# Antibody Fv designs against a Treponema Mrr-like domain protein

The target was a restriction system protein from Treponema containing an Mrr-like N-terminal domain, and the sequence may cover only one domain.

Target: MFTATKIETEVLKILNQIEFLEKEQTIEEIFQNREKNSAATPQMIKNALNGCIAKGFAAPTGDGNFKITEEGKKQI

Starting Fv, numbered sequentially along each chain: VH: EVKLVESGGGLVKLGGSLKLSCAASGFTFSKYSMSWVRQTPEKRLELVAAIIRKDGTTYYPDTVKGLFTISRDNAKNTLYLQMSRLKSEDTALYYCTRAWTLGDDLTYMDYWGQGTSVTVSS VL: DIVLTQSTSSLSASLGDRVTITCRASQDINYLLSWYQQRPDGTVKLLIYYARRLQSGVPSRFSGSGSGTDYSLTITNLEQEDIATYFCQQSDDNSPPTFGGGTKLEIK

Predicted structure:
């Protein structure tokens, strides 16, 4: 049983939004779509993605991108 | 069923060259990054080459940079490793692997072949 | 380069046992750790990726854990087919991928 951290939840919300808009789900796209007052750096986003994947909230794709999972959607 | 079959290994003299092949089937070859991992006689595993599917970028550790060349032919579903100026330290079992990436960085190898043996002798 | 240390090179256990194999990284690798099984015949399988994700087709008696520099692989209800050497591998983006030295598991 895992729960998302605050920054992991921020990343998952962005992944869900980008997926809906059919945008490329890369670290750069996630960074560009962060909340206006977010202090997240690209490295912090990468670390949060790794945590999300380790916890089963996100999955890598075969093209170097990511997708939110059904378990990840439950965190947001 | 994902299948990777290496060939081209054998006995080669110091300073010689050898080209390894890996026939891939059971998946869309061009969609995946690929790598070569070797196991030394001491049983240590070492990545020796990777090729990233997205842009074809190649990666080599310093130990073989300039000596080994990874390439692929997507039309033939075949991965290659050209080895040059072989040293005794290159004696190993060479595995072909299917690899995943995070951006431009290799992460893990989800399928491995059975390996092809290379012995470098004096 | 990031060094991975598997402090136990050889481990003996009985059928049905619970075993834990450790892997320590020389710096934080932030979940970018995978576990491989190499059977005596040389076949290699991915077991665990991103420290905790179970690869498809791998029995649920295998599990991974850890974060930062300290990671482990746990096998419960040990079976004869689990006789193998187990390797960890890191893929931090500022280092070439490197492997641990392996832990050979034997049934006594």
């Amino acid at each position: 049983m895992f729960t998302a951290t605050k920054i992991e939840t921020e990343v998952l919300k962005i992944l869900n939004q980008i997926e809906f808009l059919e945008k490329e789900q890369t670290i750069e796209e996630i960074f560009q779509n962060r909340e206006k007052n977010s202090a997240a750096t690209p490295q912090m986003i990468k670390n949060a993605l790794n945590g999300c994947i380790a916890k089963g909230f996100a999955a890598p794709t075969g093209d170097g991108n990511f997708k939110i999972t059904e378990e990840g959607k439950k965190q947001i | 069923e994902v299948k990777l079959v290496e060939s081209g290994g054998g006995l080669v003299k110091l300073g010689g060259s050898l080209k390894l092949s890996c026939a891939a089937s059971g998946f869309t070859f061009s969609k995946y990054s690929m790598s070569w991992v070797r196991q030394t006689p001491e049983k240590r595993l070492e990545l020796v080459a990777a090729i990233i599917r997205k842009d074809g970028t190649t990666y080599y550790p310093d130990t073989v940079k300039g000596l080994f060349t990874i390439s692929r032919d997507n039309a033939k579903n075949t991965l290659y490793l050209q080895m040059s100026r072989l040293k005794s330290e290159d004696t190993a079992l060479y595995y072909c692997t299917r690899a995943w990436t995070l951006g431009d960085d290799l992460t893990y190898m989800d399928y491995w072949g059975q390996g092809t043996s290379v012995t470098v002798s004096s | 380069d990031i060094v991975l240390t598997q402090s136990t090179s050889s481990l003996s256990a009985s059928l049905g046992d619970r075993v834990t194999i450790t892997c320590r990284a020389s710096q934080d690798i932030n979940y970018l750790l995978s576990w491989y099984q190499q059977r005596p015949d040389g076949t290699v399988k991915l077991l665990i990726y991103y420290a905790r994700r179970l690869q498809s087709g791998v029995p649920s008696r295998f599990s991974g854990s850890g974060s930062g520099t300290d990671y482990s692989l746990t096998i419960t209800n040990l079976e004869q087919e689990d006789i193998a050497t187990y390797f960890c591998q890191q893929s931090d983006d500022n280092s070439p991928p490197t492997f641990g030295g392996g832990t050979k598991l034997e049934i006594k």

All structures and binding outcomes here came from computational prediction, and none was measured in an experiment.

## Heavy-chain Ala99→Leu, light-chain Ser91→Gly and Asp93→Ser

It would seem that heavy-chain Ala99→Leu with light-chain Ser91→Gly and Asp93→Ser left predicted affinity higher. In CDR-L3, Asp93 had packed against Lys46 on a target helix and formed a salt bridge with it. Ser93 hydrogen-bonded to the lysine, which still had salt bridges to light-chain Asp92 and heavy-chain Asp105, so the lost charge may have been redundant. Leu99 in CDR-H3 grazed target Asp63, while position 91 had no lasting contact before or after. No substitution could be credited alone, and this design became the parent.

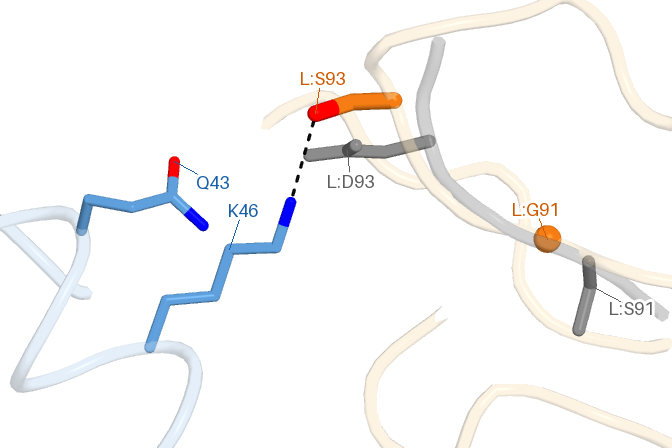
Light-chain Asp93→Ser and Ser91→Gly near target Gln43 and Lys46, with old side chains gray, new ones orange and target residues blue. Throughout, dashed lines are the polar contacts of just the one model drawn; a bond that most other predictions lack is treated as absent in the text.

## Heavy-chain Trp100→His, light-chain Tyr50→Ser and Arg53→Leu

With heavy-chain Trp100→His and light-chain Tyr50→Ser and Arg53→Leu, predicted binding weakened. Trp100 had covered the target strand at Pro60, Thr61 and Gly62, whereas histidine reached only Gly62. In CDR-L2, Tyr50 had packed on target Asn50 and Ile53, and serine merely brushed Ile53 and Ala54. Leu53 still touched target Ile53 but could not make arginine's hydrogen bonds to the backbone of Ile53 and Ala58. Any of these losses could have contributed, and the parent was kept.

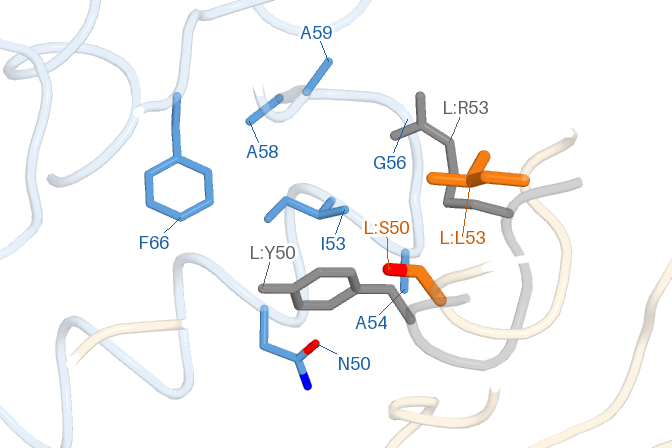
Light-chain Arg53→Leu and Tyr50→Ser with target Asn50, Ile53, Ala54 and Ala58.

## Heavy-chain Leu102→Pro, light-chain Tyr31→Gly and Asp92→Ser

Seemingly, combining heavy-chain Leu102→Pro with light-chain Tyr31→Gly and Asp92→Ser gave much lower predicted affinity than the parent's. The design could not be placed reliably on the target and was dropped. Leu102 had rested on hydrophobic target Leu49 and Phe66, Tyr31 had lain along Asn50, Gly51 and Ala54, and Asp92 had paired with Lys46. Proline restricts a loop and glycine has no side chain, so both shape and packing may have suffered.

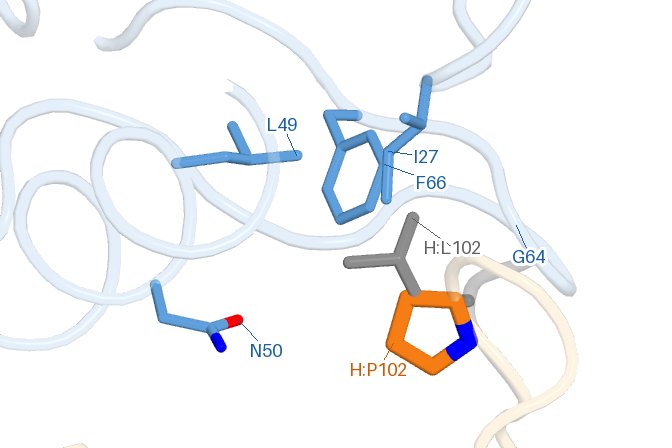
Heavy-chain Leu102→Pro with target Ile27, Leu49 and Phe66.

## Heavy-chain Ser33→Phe and Leu99→Asn

In silico, the affinity of the heavy-chain Ser33→Phe, Leu99→Asn design declined sharply relative to the parent. Ser33 in CDR-H1 had hydrogen-bonded to target Asp63 through both backbone and side chain. Neither Phe33 nor Asn99 held a contact, and heavy-chain Arg53 also lost its salt bridge to Asp63. A bulky ring without a hydroxyl probably suited this polar site poorly, though Asn99 may have shared the blame. Neither was retained.

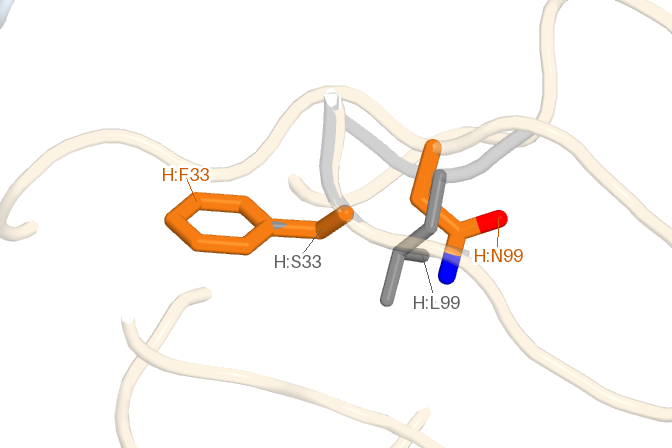
Heavy-chain Ser33→Phe and Leu99→Asn, with the parent laid onto the new pose and no target residue close enough to draw.

## Heavy-chain Thr101→Leu, light-chain Leu32→Lys and Arg53→Lys

Heavy-chain Thr101→Leu with light-chain Leu32→Lys and Arg53→Lys was flagged for a possible large loss of predicted affinity. No trustworthy pose emerged, and the parent stayed. Thr101 had hydrogen-bonded to target Asp63 and paired backbones with Gly64, and leucine lacks its hydroxyl. Lys32 introduced a charge where leucine had packed on target Asn50. Lys53 kept arginine's charge but not the broad guanidinium group suited to bonding with the target backbone.

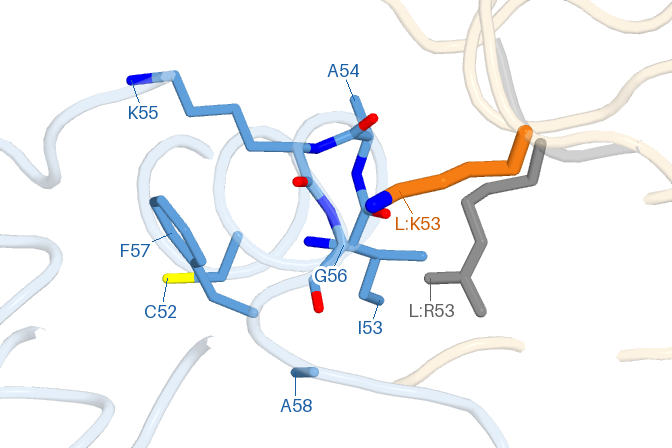
Light-chain Arg53→Lys laid onto the parent's pose, near target Ile53, Gly56 and Ala58.

## Heavy-chain Trp100→Glu and Thr101→Asp, light-chain Leu32→Ile

The likely effect of heavy-chain Trp100→Glu and Thr101→Asp with light-chain Leu32→Ile was much weaker modelled binding. Ile32 still packed on target Asn50, but neither new acid held on to the Pro60–Gly64 stretch. The pose shifted, and heavy-chain Leu102 left target Leu49 and Phe66 for Pro60. Repulsion from target Asp63 and loss of the tryptophan ring were plausible causes. The design was set aside.

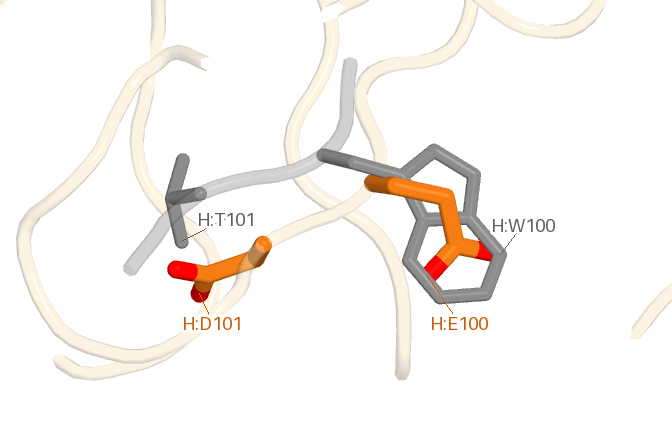
Heavy-chain Trp100→Glu and Thr101→Asp, with the parent laid onto the new pose and no target residue in drawing range.

## Heavy-chain Leu99→Arg and Tyr108→Ser

It would seem that heavy-chain Leu99→Arg and Tyr108→Ser left predicted affinity far lower. Leu99 and Tyr108 had only grazed target Asp63 and Pro60, respectively, and their replacements made no stable contact. Yet the pose moved, and heavy-chain Trp100 came away from target Pro60 and Gly62. Lying toward the two ends of CDR-H3, these residues may have supported the loop's shape. The parent was unchanged.

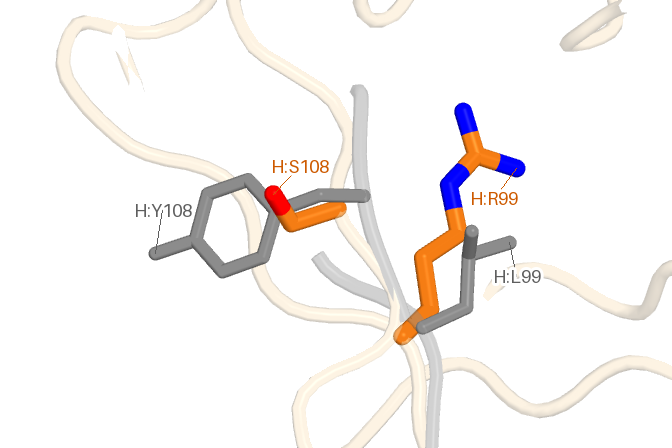
Heavy-chain Tyr108→Ser and Leu99→Arg, with the parent laid onto the new pose and no target residue near enough to show.

## Light-chain Asn30→Thr and Tyr50→Gln

With light-chain Asn30→Thr and Tyr50→Gln, predicted binding weakened greatly. The pose was too uncertain to interpret, and the pair was discarded. Asn30 in CDR-L1 had packed on and hydrogen-bonded to target Asn47, with its backbone bonded to Asn50. Threonine is branched and has less reach, while glutamine lacks the ring that Tyr50 had set against target Asn50 and Ile53. Packing along this helix may have been lost at either position.

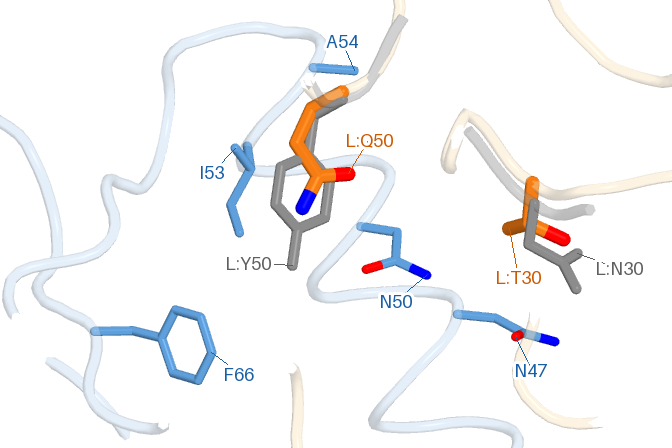
Light-chain Tyr50→Gln and Asn30→Thr with target Asn47, Asn50 and Ile53.

## Heavy-chain Ser33→Phe and Asp105→Gly, light-chain Tyr31→Phe

Seemingly, heavy-chain Ser33→Phe and Asp105→Gly with light-chain Tyr31→Phe put predicted affinity far below the parent's. No dependable pose was found, and none of them was kept. The design gave up the hydroxyl that had bonded to target Asp63 and the carboxylate that had paired with Lys46. Phe31 preserved the ring that had lain over target Gly51 and Ala54, making it the mildest change chemically, but its own effect was not isolated.

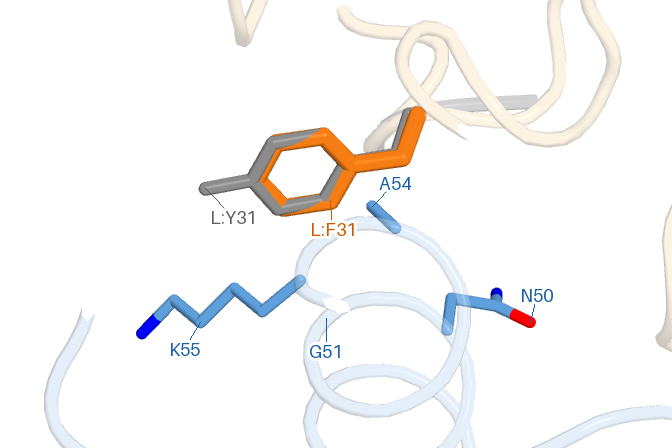
Light-chain Tyr31→Phe with target Asn50, Gly51 and Ala54.

## Heavy-chain Arg53→Ala and Asp105→Gln, light-chain Tyr50→Phe

In silico, affinity with heavy-chain Arg53→Ala and Asp105→Gln and light-chain Tyr50→Phe declined relative to the parent. Arg53 in CDR-H2 had formed salt bridges with target Glu24 and Asp63, whereas alanine scarcely reached Asp63. Gln105 reduced the salt bridge with target Lys46 to a hydrogen bond. Phe50 packed on target Asn50 and Ile53 as tyrosine had, so the lost charge pairs were the likelier cause. The parent remained.

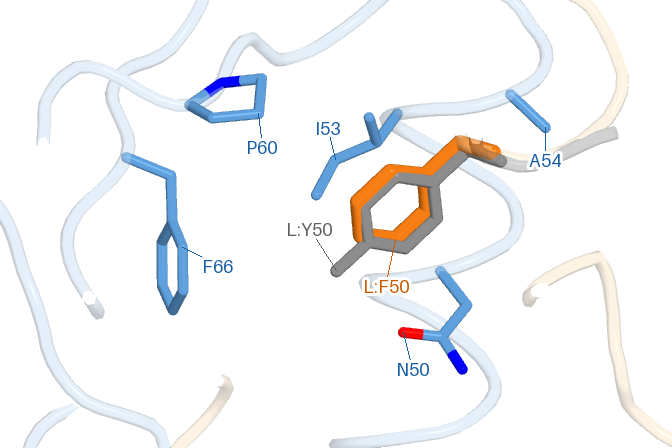
Light-chain Tyr50→Phe with target Asn50, Ile53 and Ala54.

## Heavy-chain Leu102→Ile, light-chain Leu32→Tyr and Tyr50→Trp

Heavy-chain Leu102→Ile with light-chain Leu32→Tyr and Tyr50→Trp raised a flag for a possible steep drop in predicted affinity. The design had no reliable pose and went no further. Leu32 and Tyr50 had both packed on target Asn50, so enlarging them together may have crowded it. Isoleucine branches closer to the backbone than leucine and may have fitted target Leu49 and Phe66 less well.

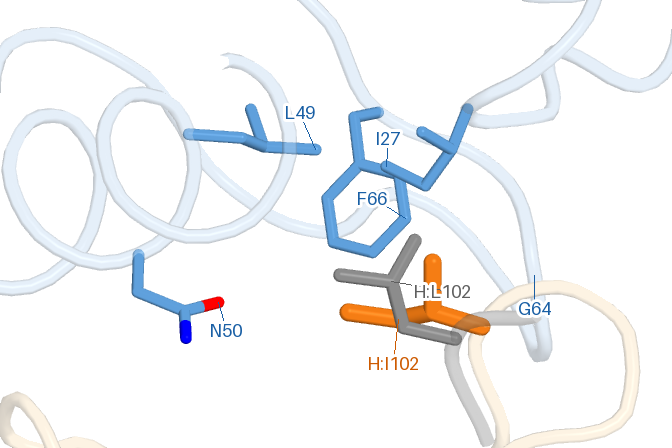
Heavy-chain Leu102→Ile laid onto the parent's pose, near target Ile27, Leu49 and Phe66.

## Heavy-chain Tyr32→Lys, light-chain Arg52→Asp

The likely effect of heavy-chain Tyr32→Lys and light-chain Arg52→Asp was far weaker predicted binding. The complex could not be modelled with confidence, and both were dropped. Tyr32 had only skimmed target Asp63, and Arg52 had packed on target Phe2. A short acid is a poor partner for an aromatic face, but these modest contacts did not fully explain so large a loss.

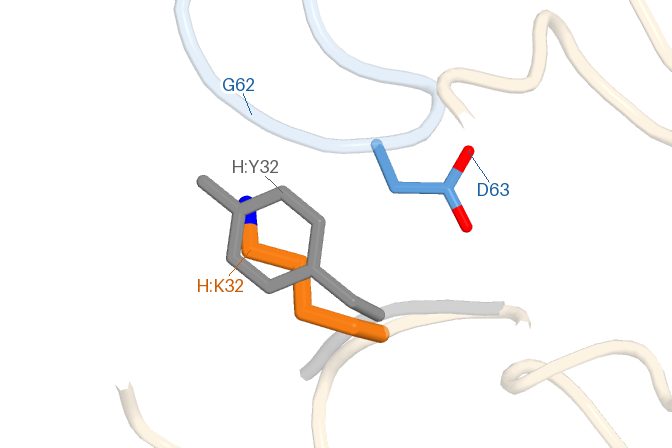
Heavy-chain Tyr32→Lys laid onto the parent's pose, beside target Gly62 and Asp63.

## Heavy-chain Ile52→Leu

It would seem that heavy-chain Ile52→Leu left predicted affinity about where it was. Neither residue at this CDR-H2 position made lasting contact with the target, which fitted a neutral exchange of similar side chains. Elsewhere, light-chain Asn30 stopped packing on target Asn47. The parent was not replaced.

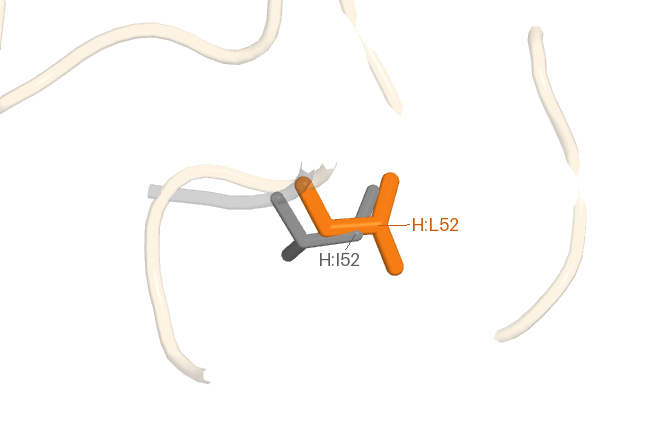
Heavy-chain Ile52→Leu, with no target residue close enough to draw.

## Heavy-chain Ser33→Thr and Arg53→Phe, light-chain Tyr50→Met

With heavy-chain Ser33→Thr and Arg53→Phe and light-chain Tyr50→Met, computed binding weakened. Despite its hydroxyl, Thr33 lost serine's hydrogen bonds to target Asp63. Phe53 packed on Asp63 but could form no salt bridge with it or with Glu24. Met50 preserved the packing on target Asn50 and Ile53, which again pointed to the polar network around Asp63. The design was not carried forward.

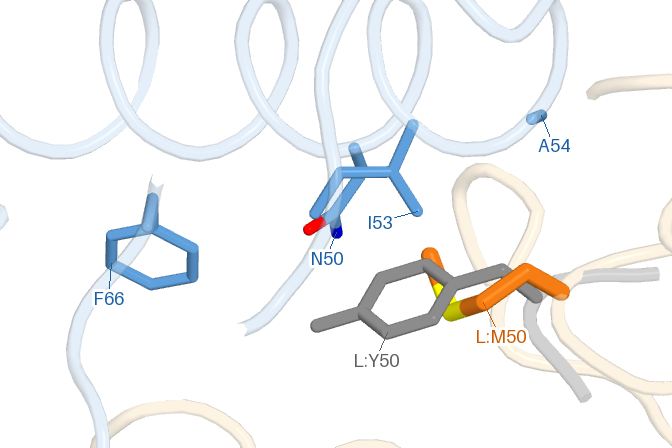
Light-chain Tyr50→Met with target Asn50, Ile53 and Ala54.

## Heavy-chain Ile52→Leu, light-chain Asp92→Phe

Seemingly, heavy-chain Ile52→Leu with light-chain Asp92→Phe gave higher predicted affinity than the parent's. Leu52 again made no contact and had been neutral alone, so Phe92 was the probable source. It gave up the salt bridge to target Lys46 and only brushed Gln43 and Asn47, which hardly explained a gain.

Changes elsewhere may have mattered. Heavy-chain Lys54 gained a salt bridge to target Glu28, and heavy-chain Leu102 moved from target Leu49 onto Lys46, although light-chain Asn30 and Tyr31 lost contacts with target Asn50. This design became the parent.

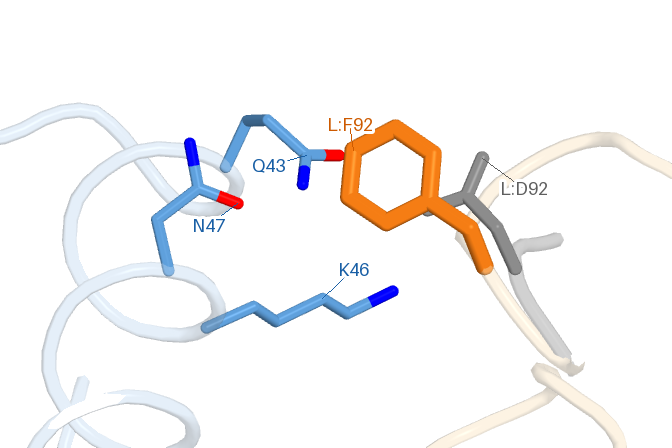
Light-chain Asp92→Phe with target Gln43, Lys46 and Asn47.

## Heavy-chain Tyr108→Trp, light-chain Arg52→Ser

In silico, the affinity of the heavy-chain Tyr108→Trp, light-chain Arg52→Ser design fell far below the parent's. Trp108 packed on target Pro60, which tyrosine had only grazed. Ser52 hydrogen-bonded to the backbone of target Ala54 but lost arginine's packing on Phe2 and Ala54. Both designs that replaced Arg52 fared badly, suggesting that its long side chain mattered, though neither tested it alone. The parent was kept.

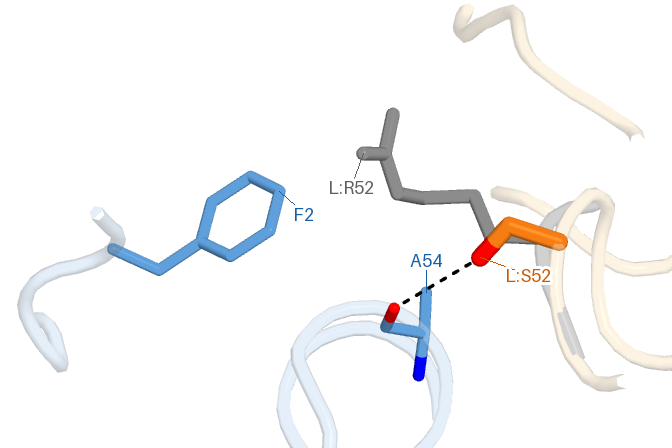
Light-chain Arg52→Ser with target Phe2 and Ala54.

## Light-chain Asn30→Phe

Light-chain Asn30→Phe was flagged for a possible gain in predicted affinity. Asn30 had packed on target Asn47 and hydrogen-bonded to its side chain and backbone. Phe30 gave up those bonds but kept the packing, and its own backbone regained the bond to target Asn50. A broad ring may have covered this helix surface better than asparagine or the threonine tried earlier. The substitution was kept.

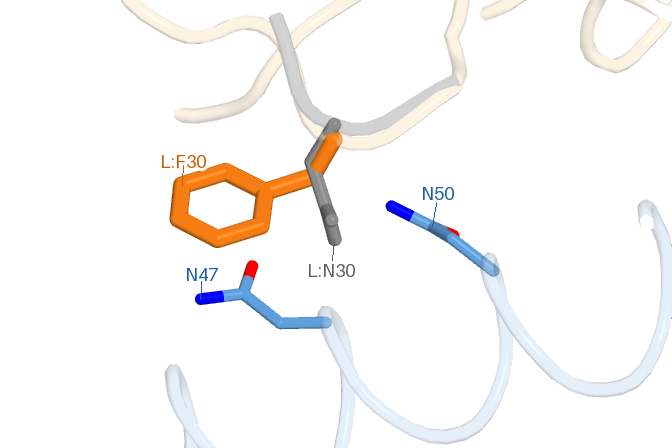
Light-chain Asn30→Phe with target Asn47 and Asn50.

## Final design

The Asn30→Phe design was the best overall, with a confidently modelled interface and predicted binding far better than at the start. It carried heavy-chain Ile52→Leu and Ala99→Leu, and light-chain Asn30→Phe, Ser91→Gly, Asp92→Phe and Asp93→Ser.

Final Fv: VH: EVKLVESGGGLVKLGGSLKLSCAASGFTFSKYSMSWVRQTPEKRLELVAAILRKDGTTYYPDTVKGLFTISRDNAKNTLYLQMSRLKSEDTALYYCTRLWTLGDDLTYMDYWGQGTSVTVSS VL: DIVLTQSTSSLSASLGDRVTITCRASQDIFYLLSWYQQRPDGTVKLLIYYARRLQSGVPSRFSGSGSGTDYSLTITNLEQEDIATYFCQQGFSNSPPTFGGGTKLEIK

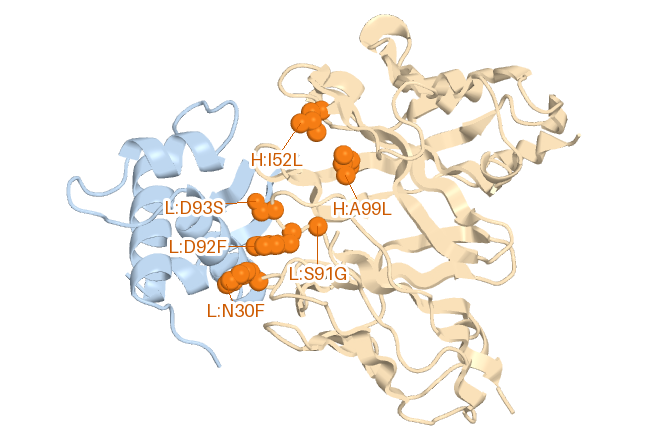
The whole final complex, with the target pale blue, the binder pale orange and side chains that differ from the start as orange spheres.

## What the target wanted from a binder

Around target Asp63, the predictions favored hydrogen-bond donors and positive charge: small heavy-chain Ser33 and Thr101, plus Arg53, which also reached target Glu24. They favored a large ring, heavy-chain Trp100, over target Pro60–Gly62, and hydrophobic Leu102 against target Ile27, Lys46 and Phe66. For Lys46, heavy-chain Asp105 appeared to be enough of a charge partner, since both CDR-L3 aspartates were replaced in improved designs.

Along the target helix from Asn47 to Ala54, the predictions favored aromatic and hydrophobic packing from light-chain Phe30, Tyr31, Leu32 and Tyr50. Light-chain Arg52 covered target Phe2, and light-chain Arg53 bonded to the backbone of target Ile53 and Ala58.

The predictions disfavored acids at heavy-chain 100 and 101, bulk at heavy-chain 33, and replacing any of these arginines. They also went against small polar residues at light-chain 50 and the changes tried at heavy-chain Leu99 and Tyr108. Most substitutions were tested in groups, so these preferences were inferences, and only Phe30 was shown to improve predicted binding on its own.